An arginine on a helix stands out at this site, where two loops of the starting nanobody converge on it. Our target is a DNA binding HTH domain-containing protein from an Acidobacteriota bacterium. Nothing here is measured in a lab: every structure is predicted, and every outcome is judged from the computed interface.

Target: MAEQNLNGRLYQIVDELVCRGVTLEQARREFERQFIVASLKSNRGNFCRSARSLGVHRNTLRNKVSDLGIGAEDYDLPGRRQPRRRGRPVNGAAVPEAPTS

Starting nanobody: QVQLVESGGGLVQAGGTLKLSCAASGSGATIYYMAWYRQAPGKQRELVASIYGNGRTDYADSVKGRFTISKDNAENTLYLRMNSLKPEDTAVYYCKAEALYLGRDLEYWGQGTQVTVSS

Backbone model:
């Protein structure tokens, strides 16, 4: 099975969305949501690292997460939580996320 | 997350007109498709009419020319104008919405509104 390059796969996805009657604004909103969630998952919920990798300020990322209705369950990995007694690990801990709205 | 509430049903004589409404509320998911379905007693639920984000509409053959689906984006409300009603249009009418959220196709249904057409 031959895999298309990244740009070719994106082209096919966009074509399908247009065929389904999805508007540009609807597609933009959903793509942005998925991009942000993927970054948060990749960074284990760390907003500072995710904002940096996305090229936005942490406060901007927080506002986008709220505006897009993204809840912690969309990117949080169960089983990683343990009490933090005094400080944080040397490499920075993930910032706790607000519950799903 | 999305709630759909139908209204506008009732009892009407054959040949009459009704306008159904479906108010959508909630947040998060991107709704790109809404539709009306109906279910008569003892029958399967069937698609009546649908509308997409870009304005495209589809109708079941049995209602073409009699029913009109529309959506008011400012009020986030779906409508079904039903003209020339027949006894066979008697059913519970349901509002449906489909949405995108994080790689999942989500589906929402209202509780339904009864339409009864007497001969």
């Amino acid at each position: 099975m031959a895999e298309q390059n990244l740009n070719g796969r994106l082209y096919q996805i966009v074509d399908e969305l247009v065929c389904r009657g999805v508007t540009l604004e609807q597609a933009r909103r959903e793509f942005e949501r998925q991009f942000i969630v993927a970054s948060l998952k990749s960074n284990r919920g760390n907003f500072c690292r995710s904002a940096r990798s996305l090229g936005v300020h942490r406060n901007t990322l927080r506002n986008k997460v709220s505006d897009l209705g993204i809840g912690a369950e969309d990117y949080d990995l169960p089983g990683r939580r343990q009490p933090r007694r005094r400080g944080r690990p040397v490499n920075g801990a993930a910032v706790p996320e607000a519950p799903t709205s | 997350q999305v709630q759909l509430v139908e209204s506008g049903g009732g009892l009407v004589q054959a040949g009459g007109t009704l306008k159904l409404s479906c108010a959508a509320s909630g947040s998060g998911a991107t709704i790109y498709y809404m539709a009306w379905y109906r279910q008569a007693p003892g029958k399967q639920r069937e698609l009546v009419a649908s509308i997409y984000g870009n304005g495209r509409t589809d109708y079941a053959d049995s209602v073409k020319g009699r029913f009109t689906i529309s959506k008011d984006n400012a009020e986030n409300t779906l409508y079904l104008r039903m003209n020339s009603l027949k006894p066979e249009d008697t059913a519970v009418y349901y509002c449906k919405a489909e949405a995108l959220y994080l790689g999942r196709d989500l589906e929402y249904w209202g509780q339904g509104t009864q339409v009864t057409v007497s001969s």

Numbering runs sequentially along each chain, with no antibody scheme. Every substitution is made in the binder, on the parent sequence, meaning the best design so far.

## Alanine at 28

Does alanine in place of Gly28, in CDR1, make a stronger binder? No, the prediction is equivalent. This position hydrogen-bonds to target Arg33 through its backbone, which alanine does too. Without an improvement, the parent sequence stays.

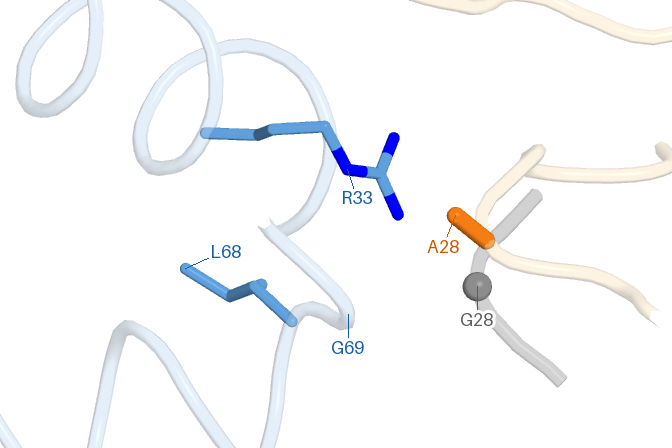
Alanine in place of Gly28 near target Arg33, Leu68 and Gly69, with the old residue gray, the new orange and the target's residues blue. Here and below, any dashes link polar atoms that lie close in one sampled model; only those that persist from model to model count as bonds in the text.

## Phenylalanine at 101

Would phenylalanine in place of Tyr101, in CDR3, improve our binder? No, it is a lateral move in the model. The ring still rests against target Arg33, but loses contact with Asp74 and the hydrogen bond to Gly69's backbone. The hydroxyl seems dispensable.

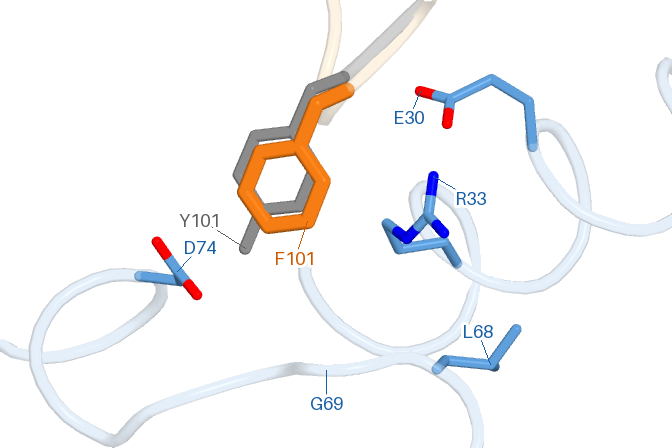
Phenylalanine in place of Tyr101 near target Arg33, Gly69 and Asp74, with the parent overlaid on the new pose.

## Glutamates at 100 and 105

Is binding better or worse with glutamate in place of both Leu100 and Asp105, in CDR3? Worse; predicted binding drops. In the parent, Leu100 lies against target Glu30 and Asp105 forms a salt bridge with target Arg20. The candidate cannot be placed reliably. Repulsion from Glu30 is plausible, but neither substitution is tested alone.

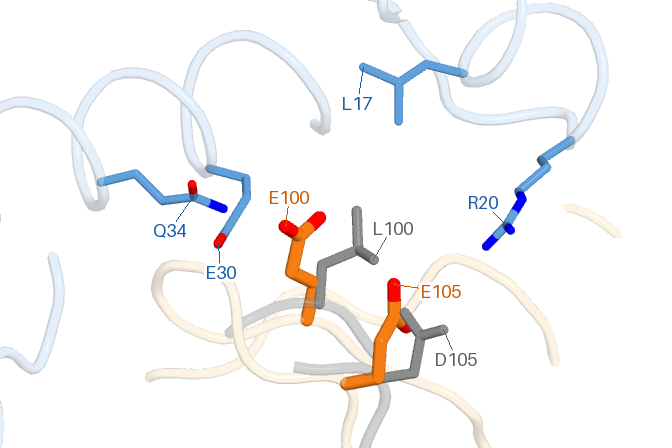
Glutamates in place of Leu100 and Asp105, overlaid on the parent's pose near target Arg20 and Glu30.

## Arginine at 32, leucine at 101

Take arginine in place of Tyr32, in CDR1, with leucine in place of Tyr101: gain, loss or wash? A predicted loss. Tyr32 originally touches target Val22, and Tyr101 reaches target Arg33, Gly69 and Asp74. With both rings gone, no dependable arrangement emerges, and either substitution could be responsible.

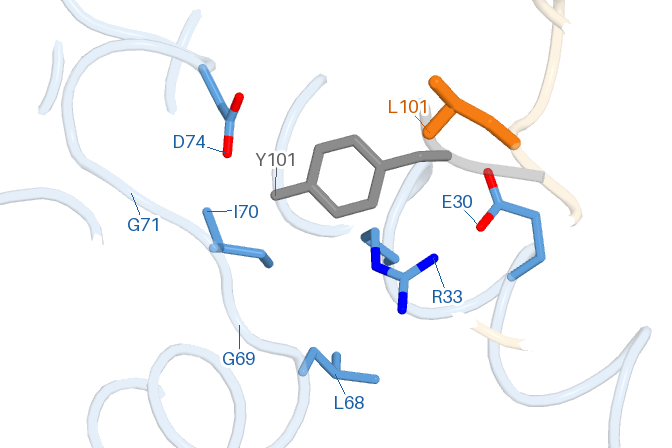
Leucine in place of Tyr101, overlaid on the parent's pose near target Arg33, Gly69 and Asp74.

## Tyrosine at 28

Does tyrosine in place of Gly28 help? No, computed binding stays about the same. The backbone bond to target Arg33 survives and the ring meets target Leu68 and Gly69, but binder Tyr101 stops packing against target Asp74. Perhaps the effects cancel.

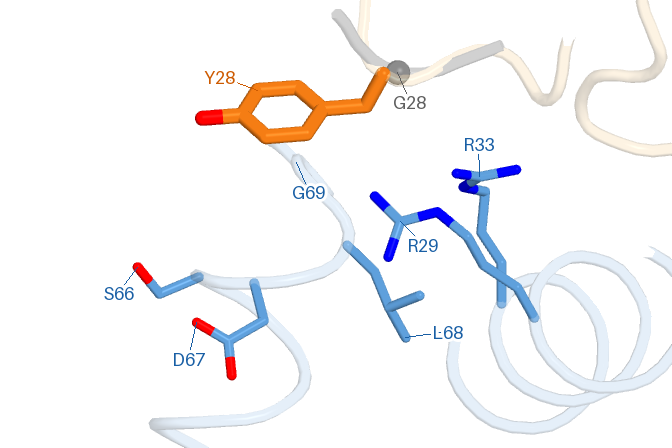
Tyrosine in place of Gly28 near target Arg33, Leu68 and Gly69.

## Alanine at 53

Is alanine in place of Gly53, in CDR2, enhancing, reducing or neutral for affinity? Neutral, as modelled. Glycine's backbone hydrogen bond to target Gly21 gives way to glancing contact with Gly21, Thr23 and Gln26. The binder shifts, and its Tyr101 loses the bond to target Gly69, at no evident net cost.

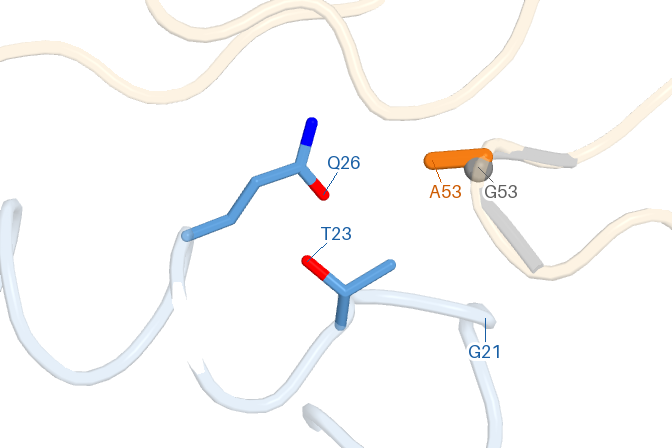
Alanine in place of Gly53 near target Gly21, Thr23 and Gln26, with the parent overlaid on the new pose.

## Aspartate at 53

Is the candidate with aspartate in place of Gly53 stronger than the parent sequence? No, it is predicted to be weaker. Glycine lies backbone to backbone with target Gly21, whereas this candidate has no trustworthy placement. Such close quarters may poorly suit a carboxylate, which prefers to stay hydrated.

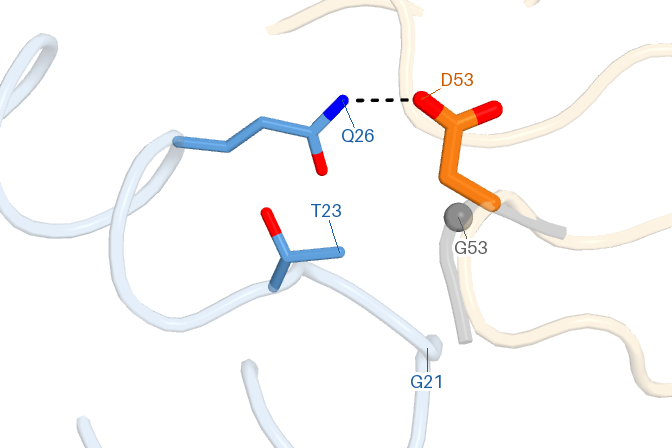
Aspartate in place of Gly53 near target Gly21, Thr23 and Gln26.

## Lysine at 30

Would lysine in place of Thr30, in CDR1, be an improvement? No, a computed setback. Threonine nestles against target Gln26; with lysine, the docking becomes uncertain. A long, positive side chain may be unwelcome beside target Arg29 and Arg33.

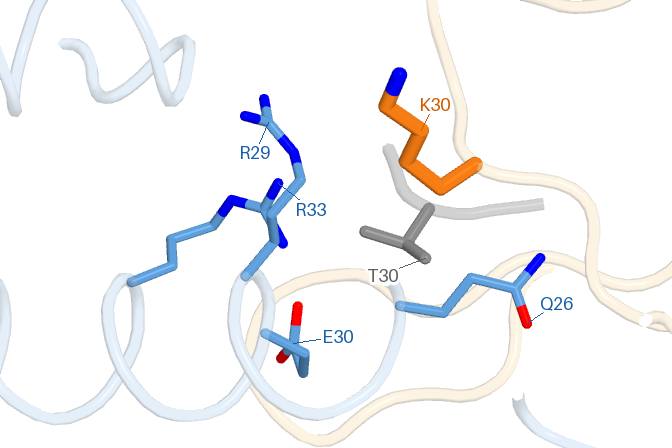
Lysine in place of Thr30 near target Gln26, Arg29, Glu30 and Arg33.

## Histidine at 30

Should we expect better or worse binding from histidine in place of Thr30? Worse, the model says. Again it settles on no convincing complex, so we cannot see what replaces the packing against target Gln26. A polar ring may fit less well than a compact, branched side chain.

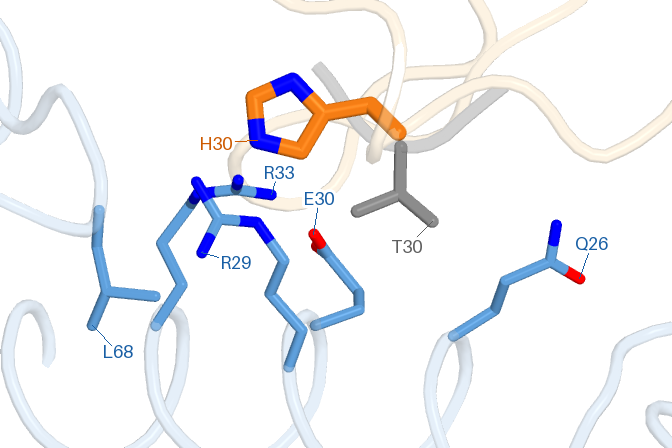
Histidine in place of Thr30, overlaid on the parent's pose near target Gln26, Arg29 and Arg33.

## Arginine at 52

What about arginine in place of Tyr52, in CDR2: gain, loss or wash? A predicted gain. Arginine keeps the packing against target Arg20 and Gly21 and adds a hydrogen bond to Arg20's backbone. You might expect two arginines to repel, but a backbone carbonyl is a good partner for a guanidinium group, which probably explains the benefit. This candidate becomes the parent sequence.

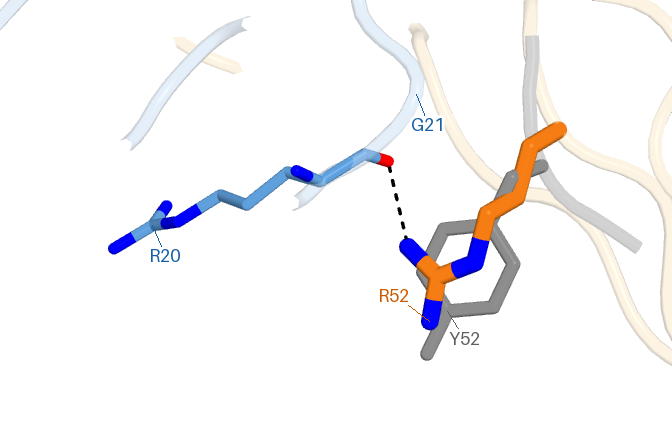
Arginine in place of Tyr52 near target Arg20 and Gly21.

## Valine at 102, asparagine at 105

Do valine in place of Leu102 and asparagine in place of Asp105, both in CDR3, help? No, modelled binding is worse. Leu102 sits among target Arg33, Gln34, Val37 and Asp74, its backbone bonded to Glu30, while Asp105 pairs with target Arg20. The candidate's position is unresolved; shorter reach, lost charge or both could be the cause.

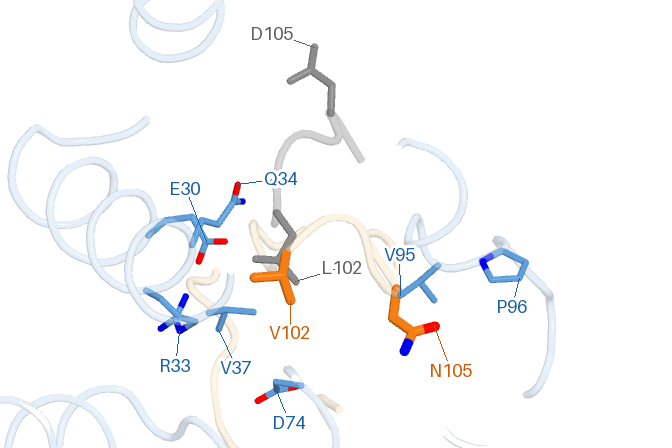
Valine in place of Leu102 and asparagine in place of Asp105, with target Glu30, Arg33, Gln34, Val37 and Asp74.

## Glutamine at 54

How would you classify glutamine in place of Asn54, in CDR2? Affinity-reducing, by prediction. Asparagine lies against target Gly21, and their backbones share a hydrogen bond. The longer glutamine exchanges all this for contact with target Thr23, apparently a poorer fit.

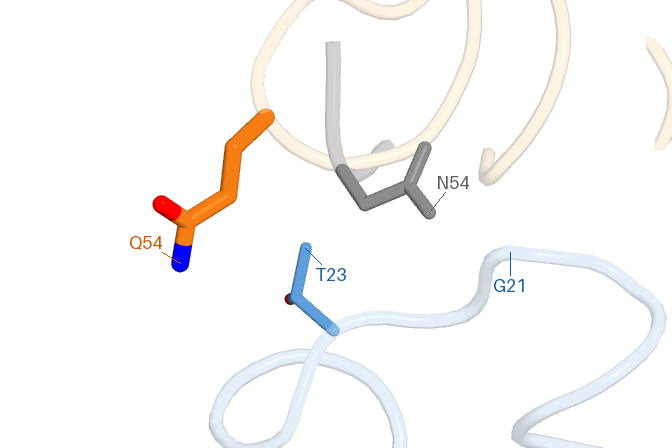
Glutamine in place of Asn54 near target Gly21 and Thr23.

## Serine at 30, phenylalanine at 32

Is the binder stronger with serine in place of Thr30 and phenylalanine in place of Tyr32? No, weaker in the model. Where threonine packs against target Gln26, serine only grazes Gln26, Arg29 and Arg33. Phenylalanine still touches target Arg20 and Val22, but lacks the hydrogen bond that Tyr32 makes to Arg20 in the current parent. Either loss could matter.

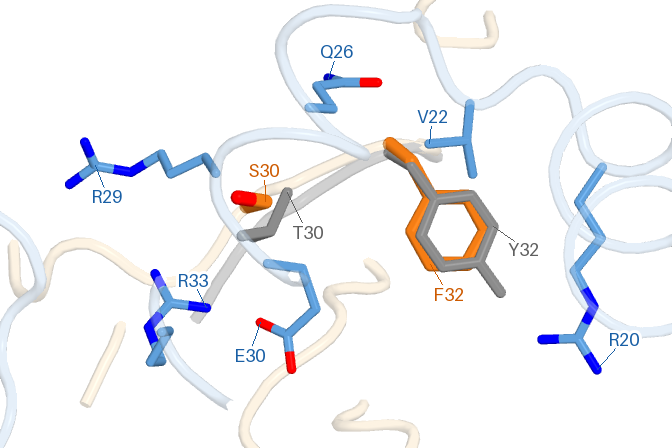
Serine in place of Thr30 and phenylalanine in place of Tyr32 near target Arg20, Val22 and Gln26.

## Serine at 54

Would switching to serine in place of Asn54 improve matters? No, it is a predicted setback. Serine preserves the backbone bond and the packing with target Gly21, so the contacts do not explain this result.

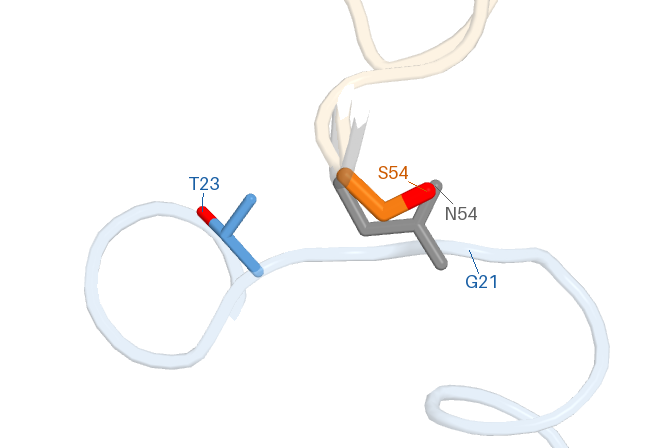
Serine in place of Asn54 near target Gly21 and Thr23.

## Lysine at 54

Suppose we put lysine in place of Asn54: better or worse? Worse; computed binding falls. Like glutamine, lysine leaves target Gly21 for Thr23, and binder Arg52 also loses its packing against Gly21. With longer and shorter replacements all faring worse, asparagine's particular shape seems to matter.

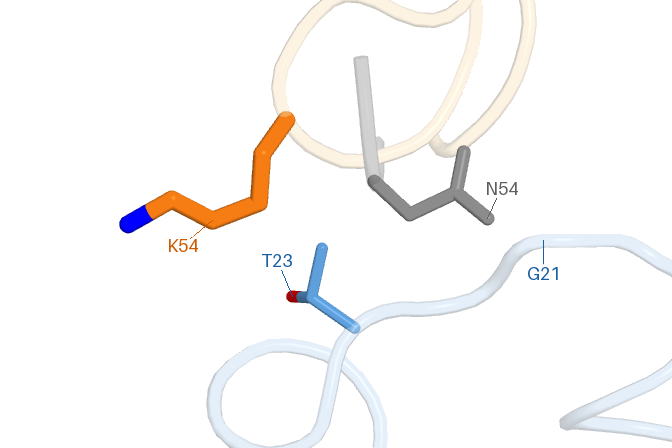
Lysine in place of Asn54 near target Gly21 and Thr23.

## Methionine at 101

Is methionine in place of Tyr101 a gain, a loss or a wash? A modelled loss. Tyrosine's contacts with target Arg33, Gly69 and Asp74 vanish, and methionine merely brushes Glu30 and Gln34. Binder Leu102 also loses touch with target Val37 and Asp74. Since phenylalanine is tolerated in an earlier parent, the flat ring is probably what counts.

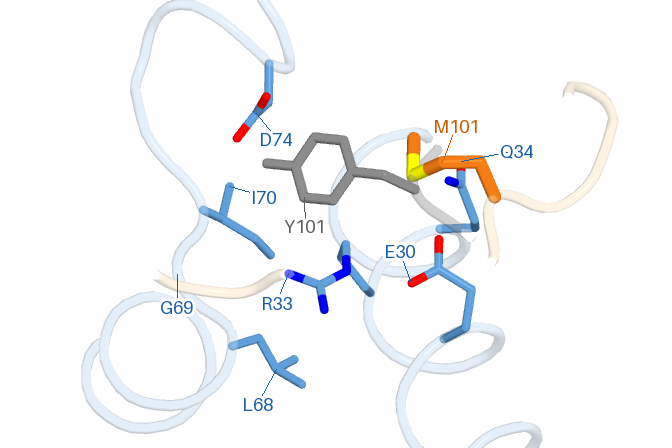
Methionine in place of Tyr101 near target Glu30, Arg33, Gln34 and Asp74.

## Tyrosine at 105

Does tyrosine in place of Asp105 make the nanobody bind better? Yes, predicted binding goes up. The salt bridge to target Arg20 is replaced by packing and hydrogen bonds with both Glu16 and Arg20, and binder Gly103 gains a backbone bond to target Glu30. A neutral ring with a hydroxyl may suit these opposite charges better than an acid does. The substitution joins Arg52 in the parent sequence.

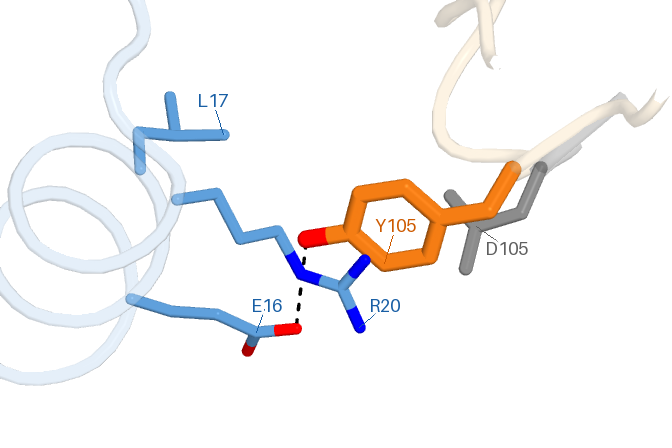
Tyrosine in place of Asp105 near target Glu16, Leu17 and Arg20, with the parent overlaid on the new pose.

## Isoleucine at 30, serine at 53

Do isoleucine in place of Thr30 and serine in place of Gly53 enhance affinity, reduce it or leave it alone? They are predicted to enhance it. In this parent, Thr30 touches target Gln26 and hydrogen-bonds to Arg33; isoleucine gives up that bond but lies across Gln26, Arg29 and Glu30. Serine trades glycine's backbone bond to target Gly21 for a hydrogen bond to Gln26, and the binder shifts. Broader packing and the new polar contact may each help, though we cannot divide the credit. Both substitutions are kept.

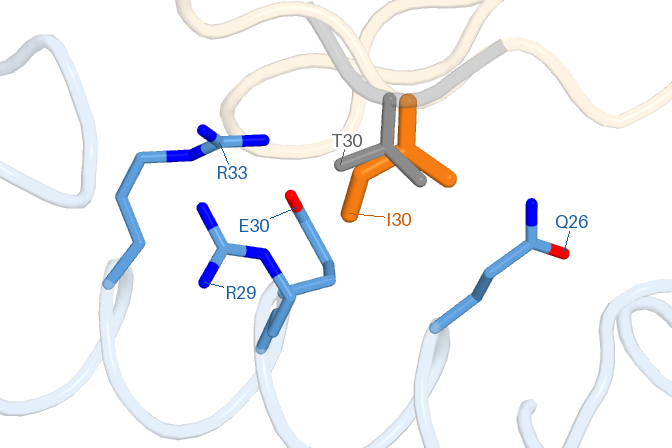
Isoleucine in place of Thr30 near target Gln26, Arg29, Glu30 and Arg33.

## What the target wants

The best design overall carries Ile30, Arg52, Ser53 and Tyr105. It is predicted to be far better than the starting nanobody, with a confidently modelled interface.

Final nanobody: QVQLVESGGGLVQAGGTLKLSCAASGSGAIIYYMAWYRQAPGKQRELVASIRSNGRTDYADSVKGRFTISKDNAENTLYLRMNSLKPEDTAVYYCKAEALYLGRYLEYWGQGTQVTVSS

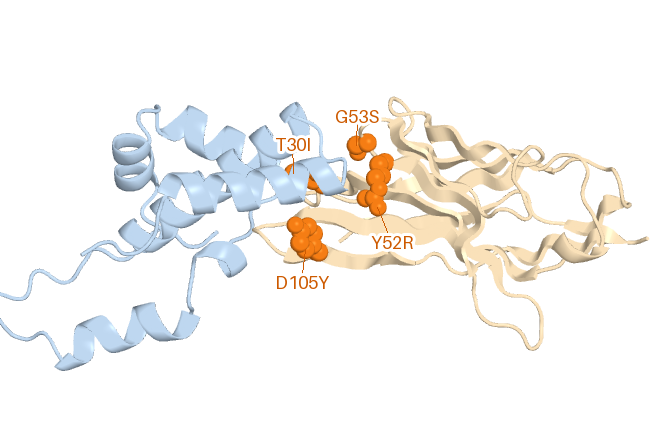
The final complex, with the target pale blue, the binder pale orange and side chains that differ from the start as orange spheres.

So what do the predictions favor? Around target Arg20, they favor side chains that both pack and hydrogen-bond: the binder's Tyr32, Arg52 and Tyr105, the last also reaching target Glu16. Around target Arg33, they favor an aromatic ring at binder position 101, with Leu100 and Leu102 supplying hydrophobic packing on either side. Near target Gln26, branched, nonpolar Ile30 and small, polar Ser53 are favored as a pair, and binder Asn54 is preferred against target Gly21. Binder positions 28, 31 and 103 contribute through their backbones, and 28 tolerates both alanine and tyrosine.

In the binder, the predictions argue against lysine or histidine at 30, aspartate at 53, glutamine, serine or lysine at 54, and methionine at 101. They also disfavor the replacements tried for Tyr32, Leu100 and Leu102, though less conclusively, because each comes with a second substitution.